# Interface substitutions in a minibinder against an AbiV family protein

The target is an AbiV family abortive infection protein from Bacilli, possibly a single domain of it. Its site combines a helical surface around Met61 and Tyr62, loops near Ala12 and Ile93, and an acidic stretch from Asp160 to Asp168 that includes Tyr166.

Target sequence: MSTDNRTHFNIADTINFNSAIDHIVELLNNSFVLLQNNSYGSSAFFAITALEETAKTHFSMYMAHDLSMKKNKDILMNHAKKHSLAISPVFKIGDRLSNALGIEKVDELVLRVNQKNGLMDLRNNAIYWYTDTDGTHFPKDYFDKNMAIELLLFSIESFDDSLVGYTDYSITASHMTDDLFKLAEQQYAKK

Starting binder, 63 residues in three helices: MKFDSEEVLHYNYRKLQRLIRAGNEEKLLQFVKMVKFIKKFAKEETKEAFEKILDYYEEYINQ

A model of the two together, with the target as the first chain:
């Protein structure tokens, strides 16, 4: 019952928009805290979740007045679609992410989001253990420091490109995420 | 609030300039649609900033 009502998210005012900003900033900050605690799977999980919430907020603003949005129910609940929507921002015109990770790594991340699996497998592998024909796998076996940083920086940049600027509150919030970007970037072992 | 309006104007003007420079018409149109949408709900002073952003866009497309 209540899950069906979730598909009618409507950002009708700047108060709700600014609350979504606070929510996403909290997720990004939690990702950074877990990174500092060497919990790279959990760090990645919160970064990917922040990316998904960024896409949901962005799409909800775009479609806020269409009351016939049964398609929005499917899109907002589909994690793969949310990842694709999140990369719709203008990543390719900003230099900050490319300077931090290199263009080839950025292109790799963009391609992964656009693939059938997108970031869904990474999101699941970041928090759950599983067994396949090669053995039993835990998040710590798959995620290292660089991967967690890559996902956090990508998610910060998506947030910045998609949502920052539409209120003075979001611009103020971006100072915190800019600091997170710098702190995480300095830990990245660039090749 | 005059200070807040100037921050919103400056931030979004830089974004508009980056989108124009990149030549990505789809993302430029998406940005303009979002500015028009959020302007409906913005504070009075911030509405003025978004109106200026839309004016800059109109100047660009009329060149």
């Amino acid at each position: 019952m209540s899950t069906d009502n979730r598909t009618h998210f409507n950002i009708a005012d700047t108060i709700n928009f600014n609350s979504a900003i606070d929510h996403i900033v909290e997720l990004l900050n939690n990702s950074f805290v877990l990174l500092q605690n060497n919990s790279y799977g959990s760090s990645a999980f919160f970064a990917i979740t922040a990316l998904e919430e960024t896409a949901k907020t962005h799409f909800s603003m775009y479609m806020a007045h269409d009351l016939s949005m049964k398609k929005n129910k499917d899109i907002l609940m589909n994690h793969a679609k949310k990842h694709s929507l999140a990369i719709s921002p203008v990543f390719k015109i900003g230099d900050r992410l490319s300077n931090a990770l290199g263009i080839e790594k950025v292109d790799e991340l963009v391609l992964r989001v656009n693939q059938k699996n997108g970031l869904m497998d990474l999101r699941n592998n970041a928090i759950y253990w599983y067994t396949d024909t090669d053995g039993t796998h835990f998040p710590k076996d798959y995620f290292d420091k660089n991967m967690a940083i890559e996902l956090l920086l990508f998610s910060i940049e998506s947030f910045d490109d998609s949502l920052v600027g539409y209120t003075d509150y979001s611009i103020t919030a971006s100072h915190m995420t800019d600091d997170l970007f710098k702190l995480a970037e300095q830990q990245y072992a660039k090749k | 609030m005059k200070f807040d309006s100037e921050e919103v104007l400056h931030y979004n003007y830089r974004k508009l300039q980056r989108l124009i420079r990149a030549g990505n018409e789809e993302k430029l149109l998406q940005f303009v649609k979002m500015v028009k949408f959020i302007k409906k709900f913005a504070k009075e002073e911030t509405k003025e900033a978004f109106e200026k952003i839309l004016d800059y866009y109109e100047e660009y497309i009329n060149q």

Every structure, and every judgment that binding rises, falls or holds, comes from computation rather than measurement. Each step modifies the template, meaning the best design so far. Substituted residues belong to the binder, and the partners they contact belong to the target.

## The Asp160 and Met61 surfaces

Step 1 combines p.Tyr11Lys, p.Gln30Glu, p.Phe31His and p.Ile38Phe. Tyr11 hydrogen-bonds to Asp160, Gln30 grazes His58 and Ser88, Phe31 grazes Tyr166, and Ile38 rests against Tyr166. For this variant, predicted affinity improves, and it becomes the template. Lys11 forms a salt bridge with Asp160, Glu30 lies against His58 and Tyr62, and His31 hydrogen-bonds to Tyr166. Phe38 reaches Thr14, Phe17, Met61, Tyr166 and Thr167. Charge pairing and fuller packing may both help, but their shares cannot be separated.

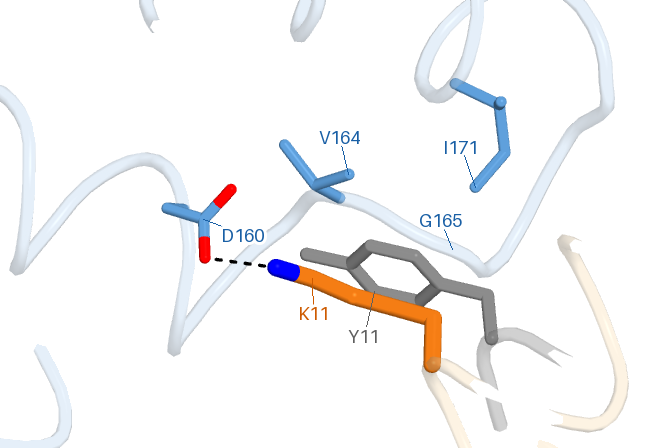
The p.Tyr11Lys substitution beside target Asp160, Val164 and Ile171, with the old side chain gray, the new one orange and target residues blue. Dashes in these pictures mark polar contacts in a single prediction; the discussion ignores those that don't recur across predictions.

Step 2 introduces p.Phe3Lys and p.Met34Phe. Phe3 contacts Asp168, while Met34 sits on Met61 and Tyr166. The computed verdict is a gain, and both are carried forward. Lys3 has no lasting partner, whereas Phe34 adds His58 and Tyr62 to methionine's contacts, and binder Glu30 gains a hydrogen bond to His58. A ring probably suits this aromatic patch, though it is not tested alone.

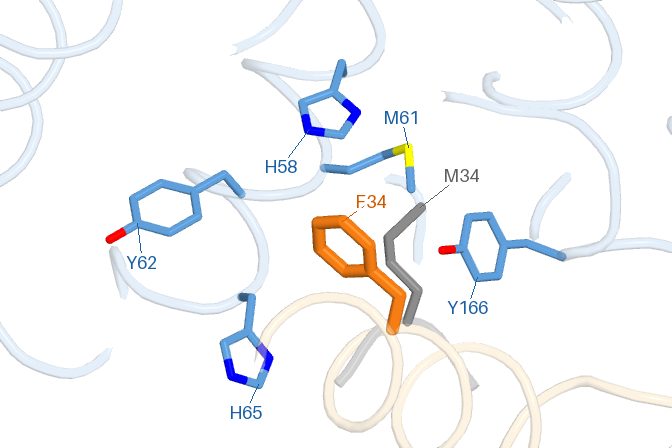
The p.Met34Phe substitution among target His58, Met61, Tyr62 and Tyr166.

## The margins of the interface

Step 3 makes p.Asp4Asn, p.Ser5Ile, p.Val8Asn and p.Lys27Tyr. Val8 packs against Asp168, which Asp4 and Ser5 only brush, and Lys27 lightly contacts His58 and Ser88. With these substitutions, predicted binding weakens sharply. Asn4 and Ile5 find no stable partner, Asn8 hydrogen-bonds to the Gly165 backbone, and Tyr27 meets Leu85 and hydrogen-bonds to Ser88. Lost packing near Asp168 may outweigh the new bonds.

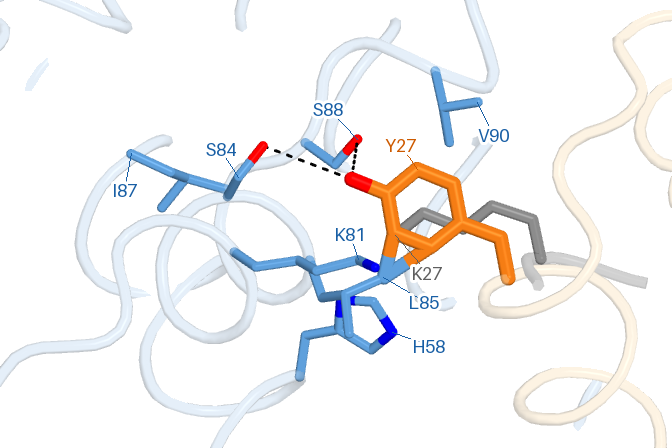
The p.Lys27Tyr substitution near target Leu85 and Ser88.

Step 4 pairs p.Glu26Asp with p.Phe50Val. Glu26 has no regular partner, and Phe50, in helix 3, lies against Tyr166. For this pair, computed affinity declines steeply, and the binder cannot be placed reliably. Valine may be too short to reach Tyr166 or support the helical bundle, although aspartate's weaker helix preference could also contribute.

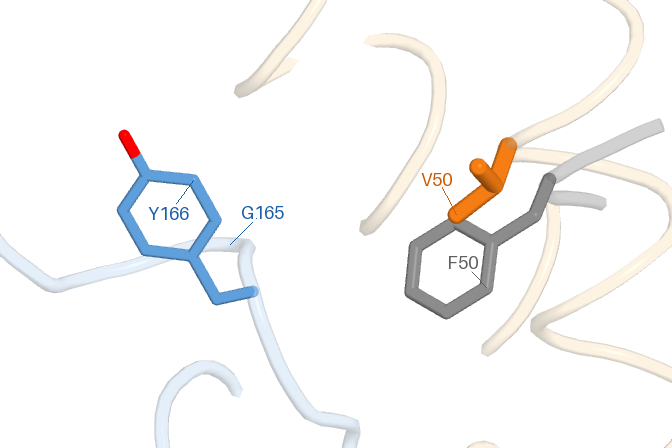
The p.Phe50Val substitution near target Gly165 and Tyr166.

Step 5 applies p.Lys33Ala, p.Phe37Leu and p.Lys40Gln. Lys33 skims His65, Phe37 skims Ile11 and Ala12, and Lys40 has no consistent contact. The prediction is a gain, making this the new template. Ala33 settles against His65, Leu37 fits against Ile11, Ala64 and His65, and Gln40 remains unengaged. Binder Glu30 adds a hydrogen bond to Tyr62, while binder Arg18 loses a salt bridge to Asp161. Smaller side chains may let helix 2 seat more closely.

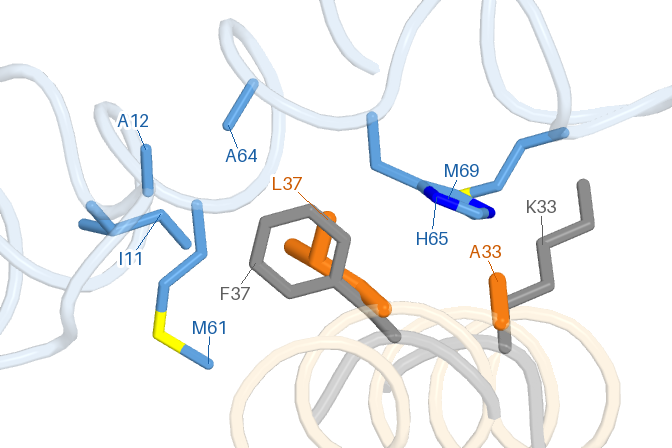
The p.Phe37Leu and p.Lys33Ala substitutions near target Ile11, Ala64 and His65.

## Helix 2 and the Gly165 loop

Step 6 tests p.Glu30Ala and p.Phe38Tyr. Glu30 hydrogen-bonds to His58 and Tyr62, and Phe38 occupies the pocket around Phe17 and Met61. With this pair, modelled binding weakens greatly. Ala30 only rests on Tyr62, Tyr38 hydrogen-bonds to the backbone of target Ile11, and the binder shifts. The missing glutamate bonds, a hydroxyl crowding the pocket, or both could be responsible.

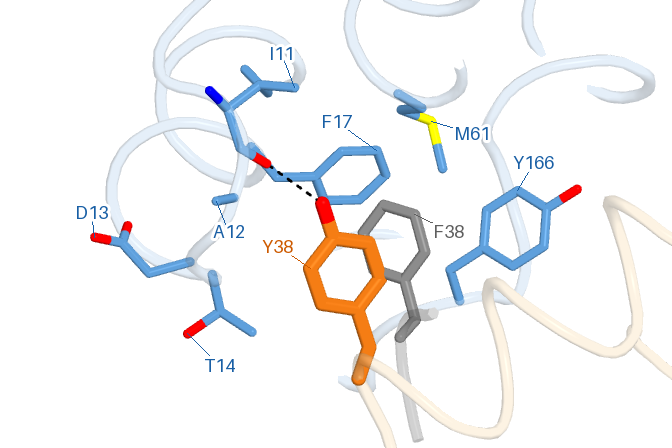
The p.Phe38Tyr substitution among target Ile11, Thr14, Phe17 and Met61.

Step 7 combines p.Asp4Lys, p.Asn12Leu and p.Phe34Val. Asp4 contacts Asp168, Asn12 hydrogen-bonds to the Gly165 backbone, and Phe34 covers the aromatic patch. For this variant, predicted affinity falls heavily, and no dependable binding mode emerges. Leucine's side chain cannot make asparagine's bond, and valine offers far less surface than phenylalanine, so two anchors may be weakened together.

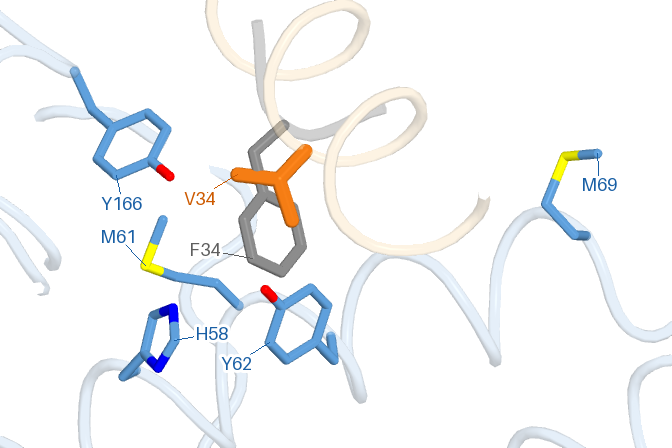
The p.Phe34Val substitution near target His58, Met61, Tyr62 and Tyr166.

Step 8 repeats p.Asp4Lys and p.Phe34Val, now with p.Leu19Asn and p.Glu30Met. Leu19 rests on Phe91, and Glu30 bonds to His58 and Tyr62. The computed verdict is a loss, though a milder one. Lys4 hydrogen-bonds to Thr172, but Asn19 leaves Phe91, Met30 packs without hydrogen bonds, and Val34 keeps only Met61 and Tyr166. This variant retains both Asn12 and a defined pose, suggesting that replacing the asparagine deepens the loss in step 7.

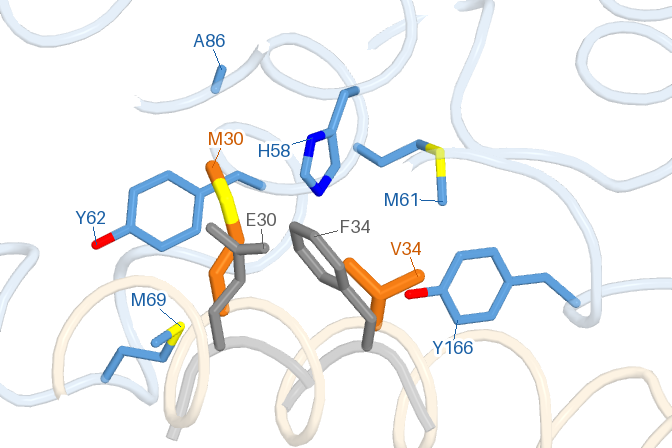
The p.Glu30Met and p.Phe34Val substitutions near target His58, Met61 and Tyr62.

## The Phe91 loop and helix 2

Step 9 makes p.Arg18Leu, p.Leu29Val and p.His31Asn. Arg18 lies on Phe91 and forms a salt bridge with Asp95, Leu29 has no stable partner, and His31 both packs against and hydrogen-bonds to Tyr166. With these substitutions, predicted binding weakens markedly. Leu18 moves to Ile93 and Gly94, Val29 brushes Leu76, and Asn31 keeps the bond but loses the packing. The missing ring or valine's poor helix preference may matter, but the cause is unresolved.

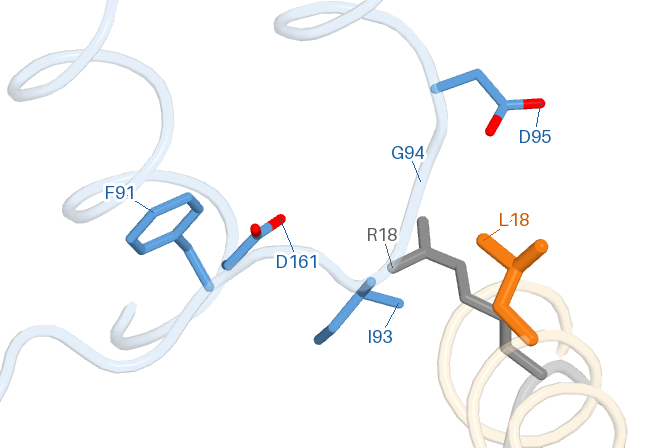
The p.Arg18Leu substitution near target Phe91, Ile93 and Asp95.

Step 10 introduces p.Val8Arg, p.Asn12Asp, p.Arg18Phe and p.His31Phe. The original residues contact Asp168, Gly165, Phe91 with Asp95, and Tyr166, respectively. For this variant, computed affinity drops steeply, leaving the binder's position uncertain. Phe31 cannot hydrogen-bond to Tyr166, and Asp12 swaps an amide donor for a negative charge beside an acidic surface. Either could contribute, as could the bulk of Arg8.

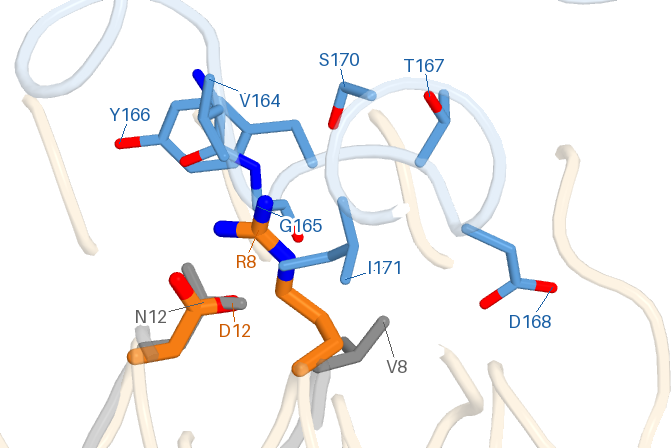
The p.Val8Arg and p.Asn12Asp substitutions near target Gly165 and Asp168, with the variant overlaid on the template's pose.

Step 11 combines p.Arg18Leu, p.Leu37Met and p.Thr46Val. Arg18 engages Phe91 and Asp95, Leu37 contacts Ile11, Ala64 and His65, and Thr46 hydrogen-bonds to Asp168. The predicted effect is neutral, and the template stays. Leu18 only skims Ile93, Met37 trades Ile11 for Met61, and Val46 still rests on Asp168. Both lost polar contacts appear dispensable, which points to positions 29 or 31 for the loss in step 9.

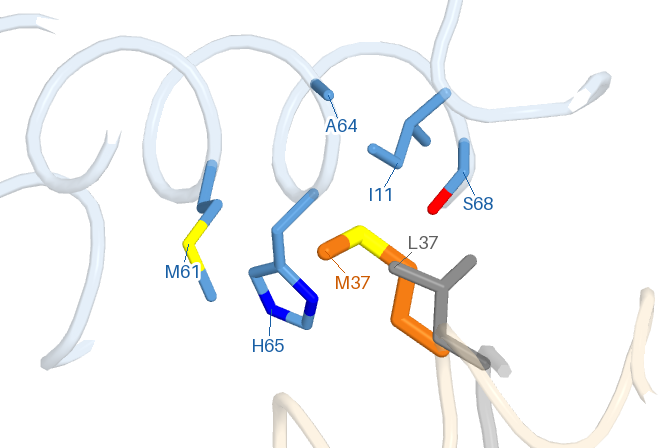
The p.Leu37Met substitution near target Met61, Ala64 and His65.

Step 12 applies p.Lys15Met, p.Arg18Asn, p.Glu30Asp and p.Phe34Gly. Lys15 hydrogen-bonds to the Asp161 backbone, Arg18 holds the Phe91 loop, and Glu30 and Phe34 both engage His58 and Tyr62. With these, modelled binding weakens severely. In a shifted pose, Met15 merely touches Asp161 and Asn18 meets Ile93. Asp30 keeps both hydrogen bonds and adds a salt bridge to Lys82, while Gly34 makes only a backbone bond to Tyr62. These polar contacts probably cannot replace the ring's packing, and glycine may also loosen the helix.

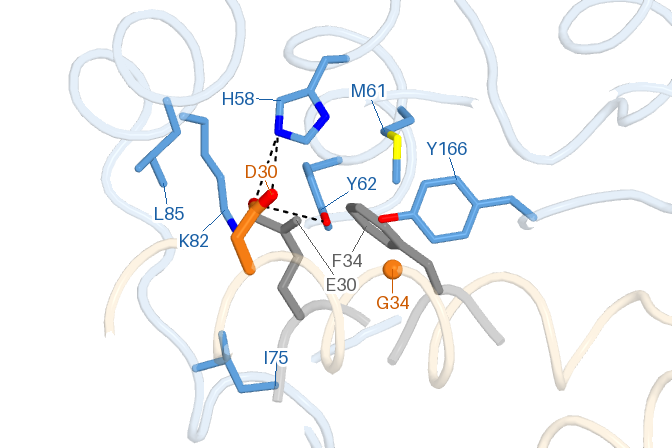
The p.Glu30Asp and p.Phe34Gly substitutions near target His58, Tyr62 and Lys82.

Step 13 pairs p.Arg18Met with p.Leu37Met, replacing the residues that face Phe91 and Asp95, and Ile11, Ala64 and His65. For this pair, predicted affinity holds steady, and neither is adopted. Met18 lies against Ile93 and Gly94, and Met37 preserves leucine's contacts. Both positions seem to tolerate a flexible nonpolar chain.

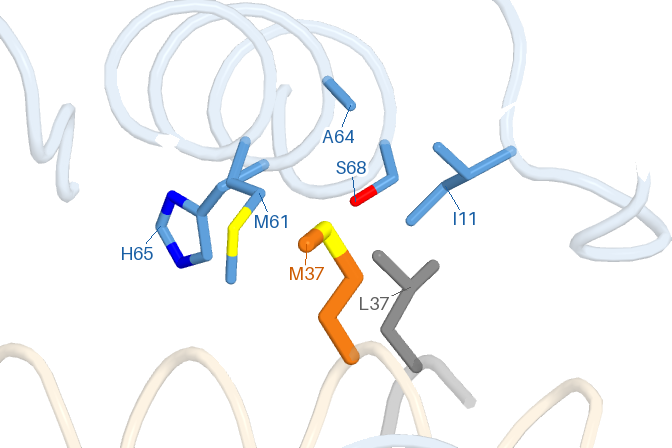
The p.Leu37Met substitution beside target Ile11, Ala64 and His65.

## The helix 2 face and the Ile171 edge

Step 14 makes p.Glu30Asn, p.Ala33Lys, p.Leu37Gln and p.Phe38Val. These positions run along helix 2, from His58 and Tyr62 past His65 to the Phe17 pocket. The computed verdict is a large loss, with no trustworthy model of the complex. Valine probably underfills the pocket, while lysine and glutamine bring polar groups to a closely packed face.

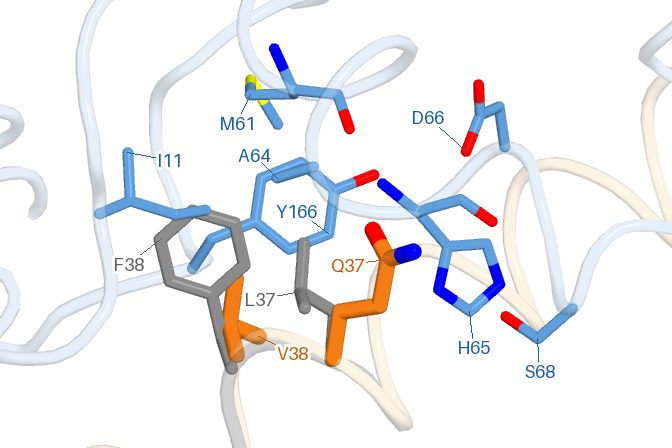
The p.Phe38Val and p.Leu37Gln substitutions near target Ile11, Met61 and His65, with the variant overlaid on the template's pose.

Step 15 tests p.Glu7Lys and p.Val8Glu. Glu7 rests on Ile171 and hydrogen-bonds to His175, and Val8 contacts Asp168. With this pair, predicted binding weakens sharply. Lys7 keeps glutamate's contacts, but Glu8 puts a negative charge near Asp168, which loses its salt bridge to binder Lys43. Binder Lys11 also leaves Val164 and Ile171, gaining Ser174 and Asp178. Repulsion at position 8 is a plausible cause.

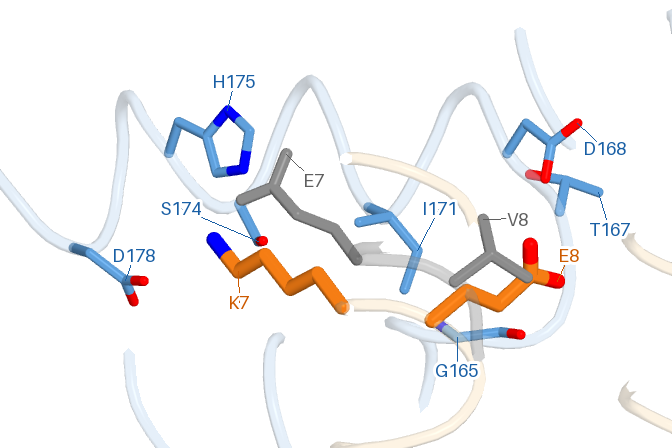
The p.Val8Glu and p.Glu7Lys substitutions near target Asp168, Ile171 and His175.

Step 16 combines p.Asn12Arg, p.Glu26Pro, p.Glu30Val and p.Phe34Leu. Asn12 bonds to Gly165, Glu26 has no fixed partner, and Glu30 and Phe34 share the His58 and Tyr62 surface. For this variant, computed affinity declines greatly, and no convincing pose is found. Three interface residues change at once and proline may distort helix 2, so no single cause stands out.

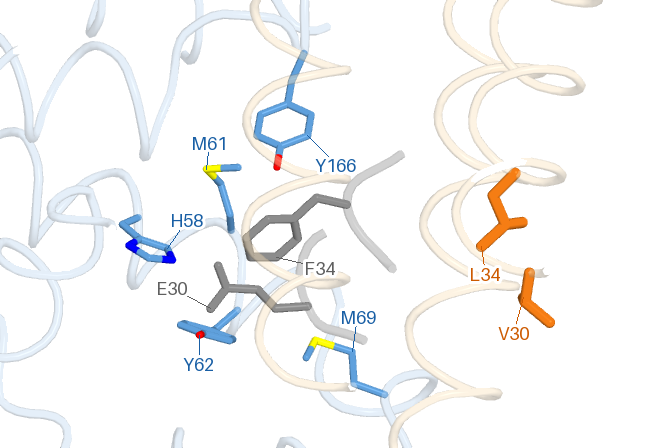
The p.Phe34Leu and p.Glu30Val substitutions near target His58, Met61 and Tyr62, with the variant overlaid on the template's pose.

Step 17 introduces p.Glu7Lys, p.Arg18Phe, p.Lys27Tyr and p.Glu30Gln. Glu7 bonds to His175, Arg18 to Asp95, Lys27 to Ser88, and Glu30 to His58 and Tyr62. The prediction is a large loss. The binder shifts, with Lys7 still bonded to His175, Phe18 on Lys92 and Ile93, Tyr27 on Leu85, and Gln30 only touching Tyr62. The hydrogen bonds lost at positions 27 and 30 may contribute, although Lys7 and Tyr27 each also occur in another declining variant.

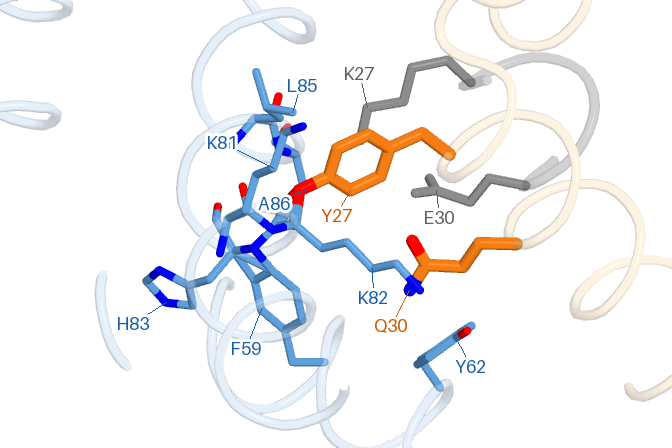
The p.Lys27Tyr and p.Glu30Gln substitutions near target Tyr62 and Leu85.

## What the target favors

The best design overall is the template from step 5, which carries the substitutions of steps 1, 2 and 5. Its modelled interface is confident, and it is predicted to bind far better than the starting binder.

Final binder: MKKDSEEVLHKNYRKLQRLIRAGNEEKLLEHVAFVKLFKQFAKEETKEAFEKILDYYEEYINQ

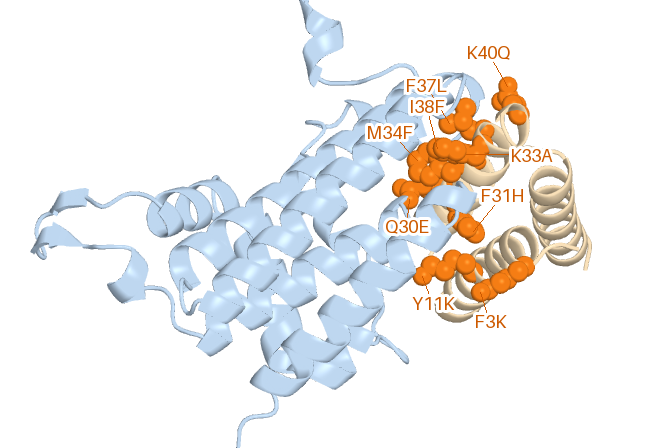
The whole final complex, with the target pale blue, the binder pale orange and side chains that differ from the start as orange spheres.

The predictions favor a binder whose second helix carries the central packing. This means phenylalanine at 34 against target His58, Met61, Tyr62 and Tyr166, and at 38 in the pocket by target Phe17. Near target His65, they favor alanine at 33 and leucine or methionine at 37. Binder Phe50 also appears useful against target Tyr166.

Around this core, the favored polar residues are binder Glu30 for target His58 and Tyr62, His31 for Tyr166, Asn12 for the Gly165 backbone, and Lys11 for Asp160. Binder position 18 is more permissive, accepting leucine or methionine in place of arginine, and position 46 accepts valine.

The predictions disfavor shrinking the binder's phenylalanines, replacing its Asn12 or Glu30, and exchanging its Val8 for a polar residue, notably an acid beside target Asp168. Extra hydrogen bonds do not appear to compensate for lost central packing. Because every step changes several residues, these preferences remain inferences from combined substitutions.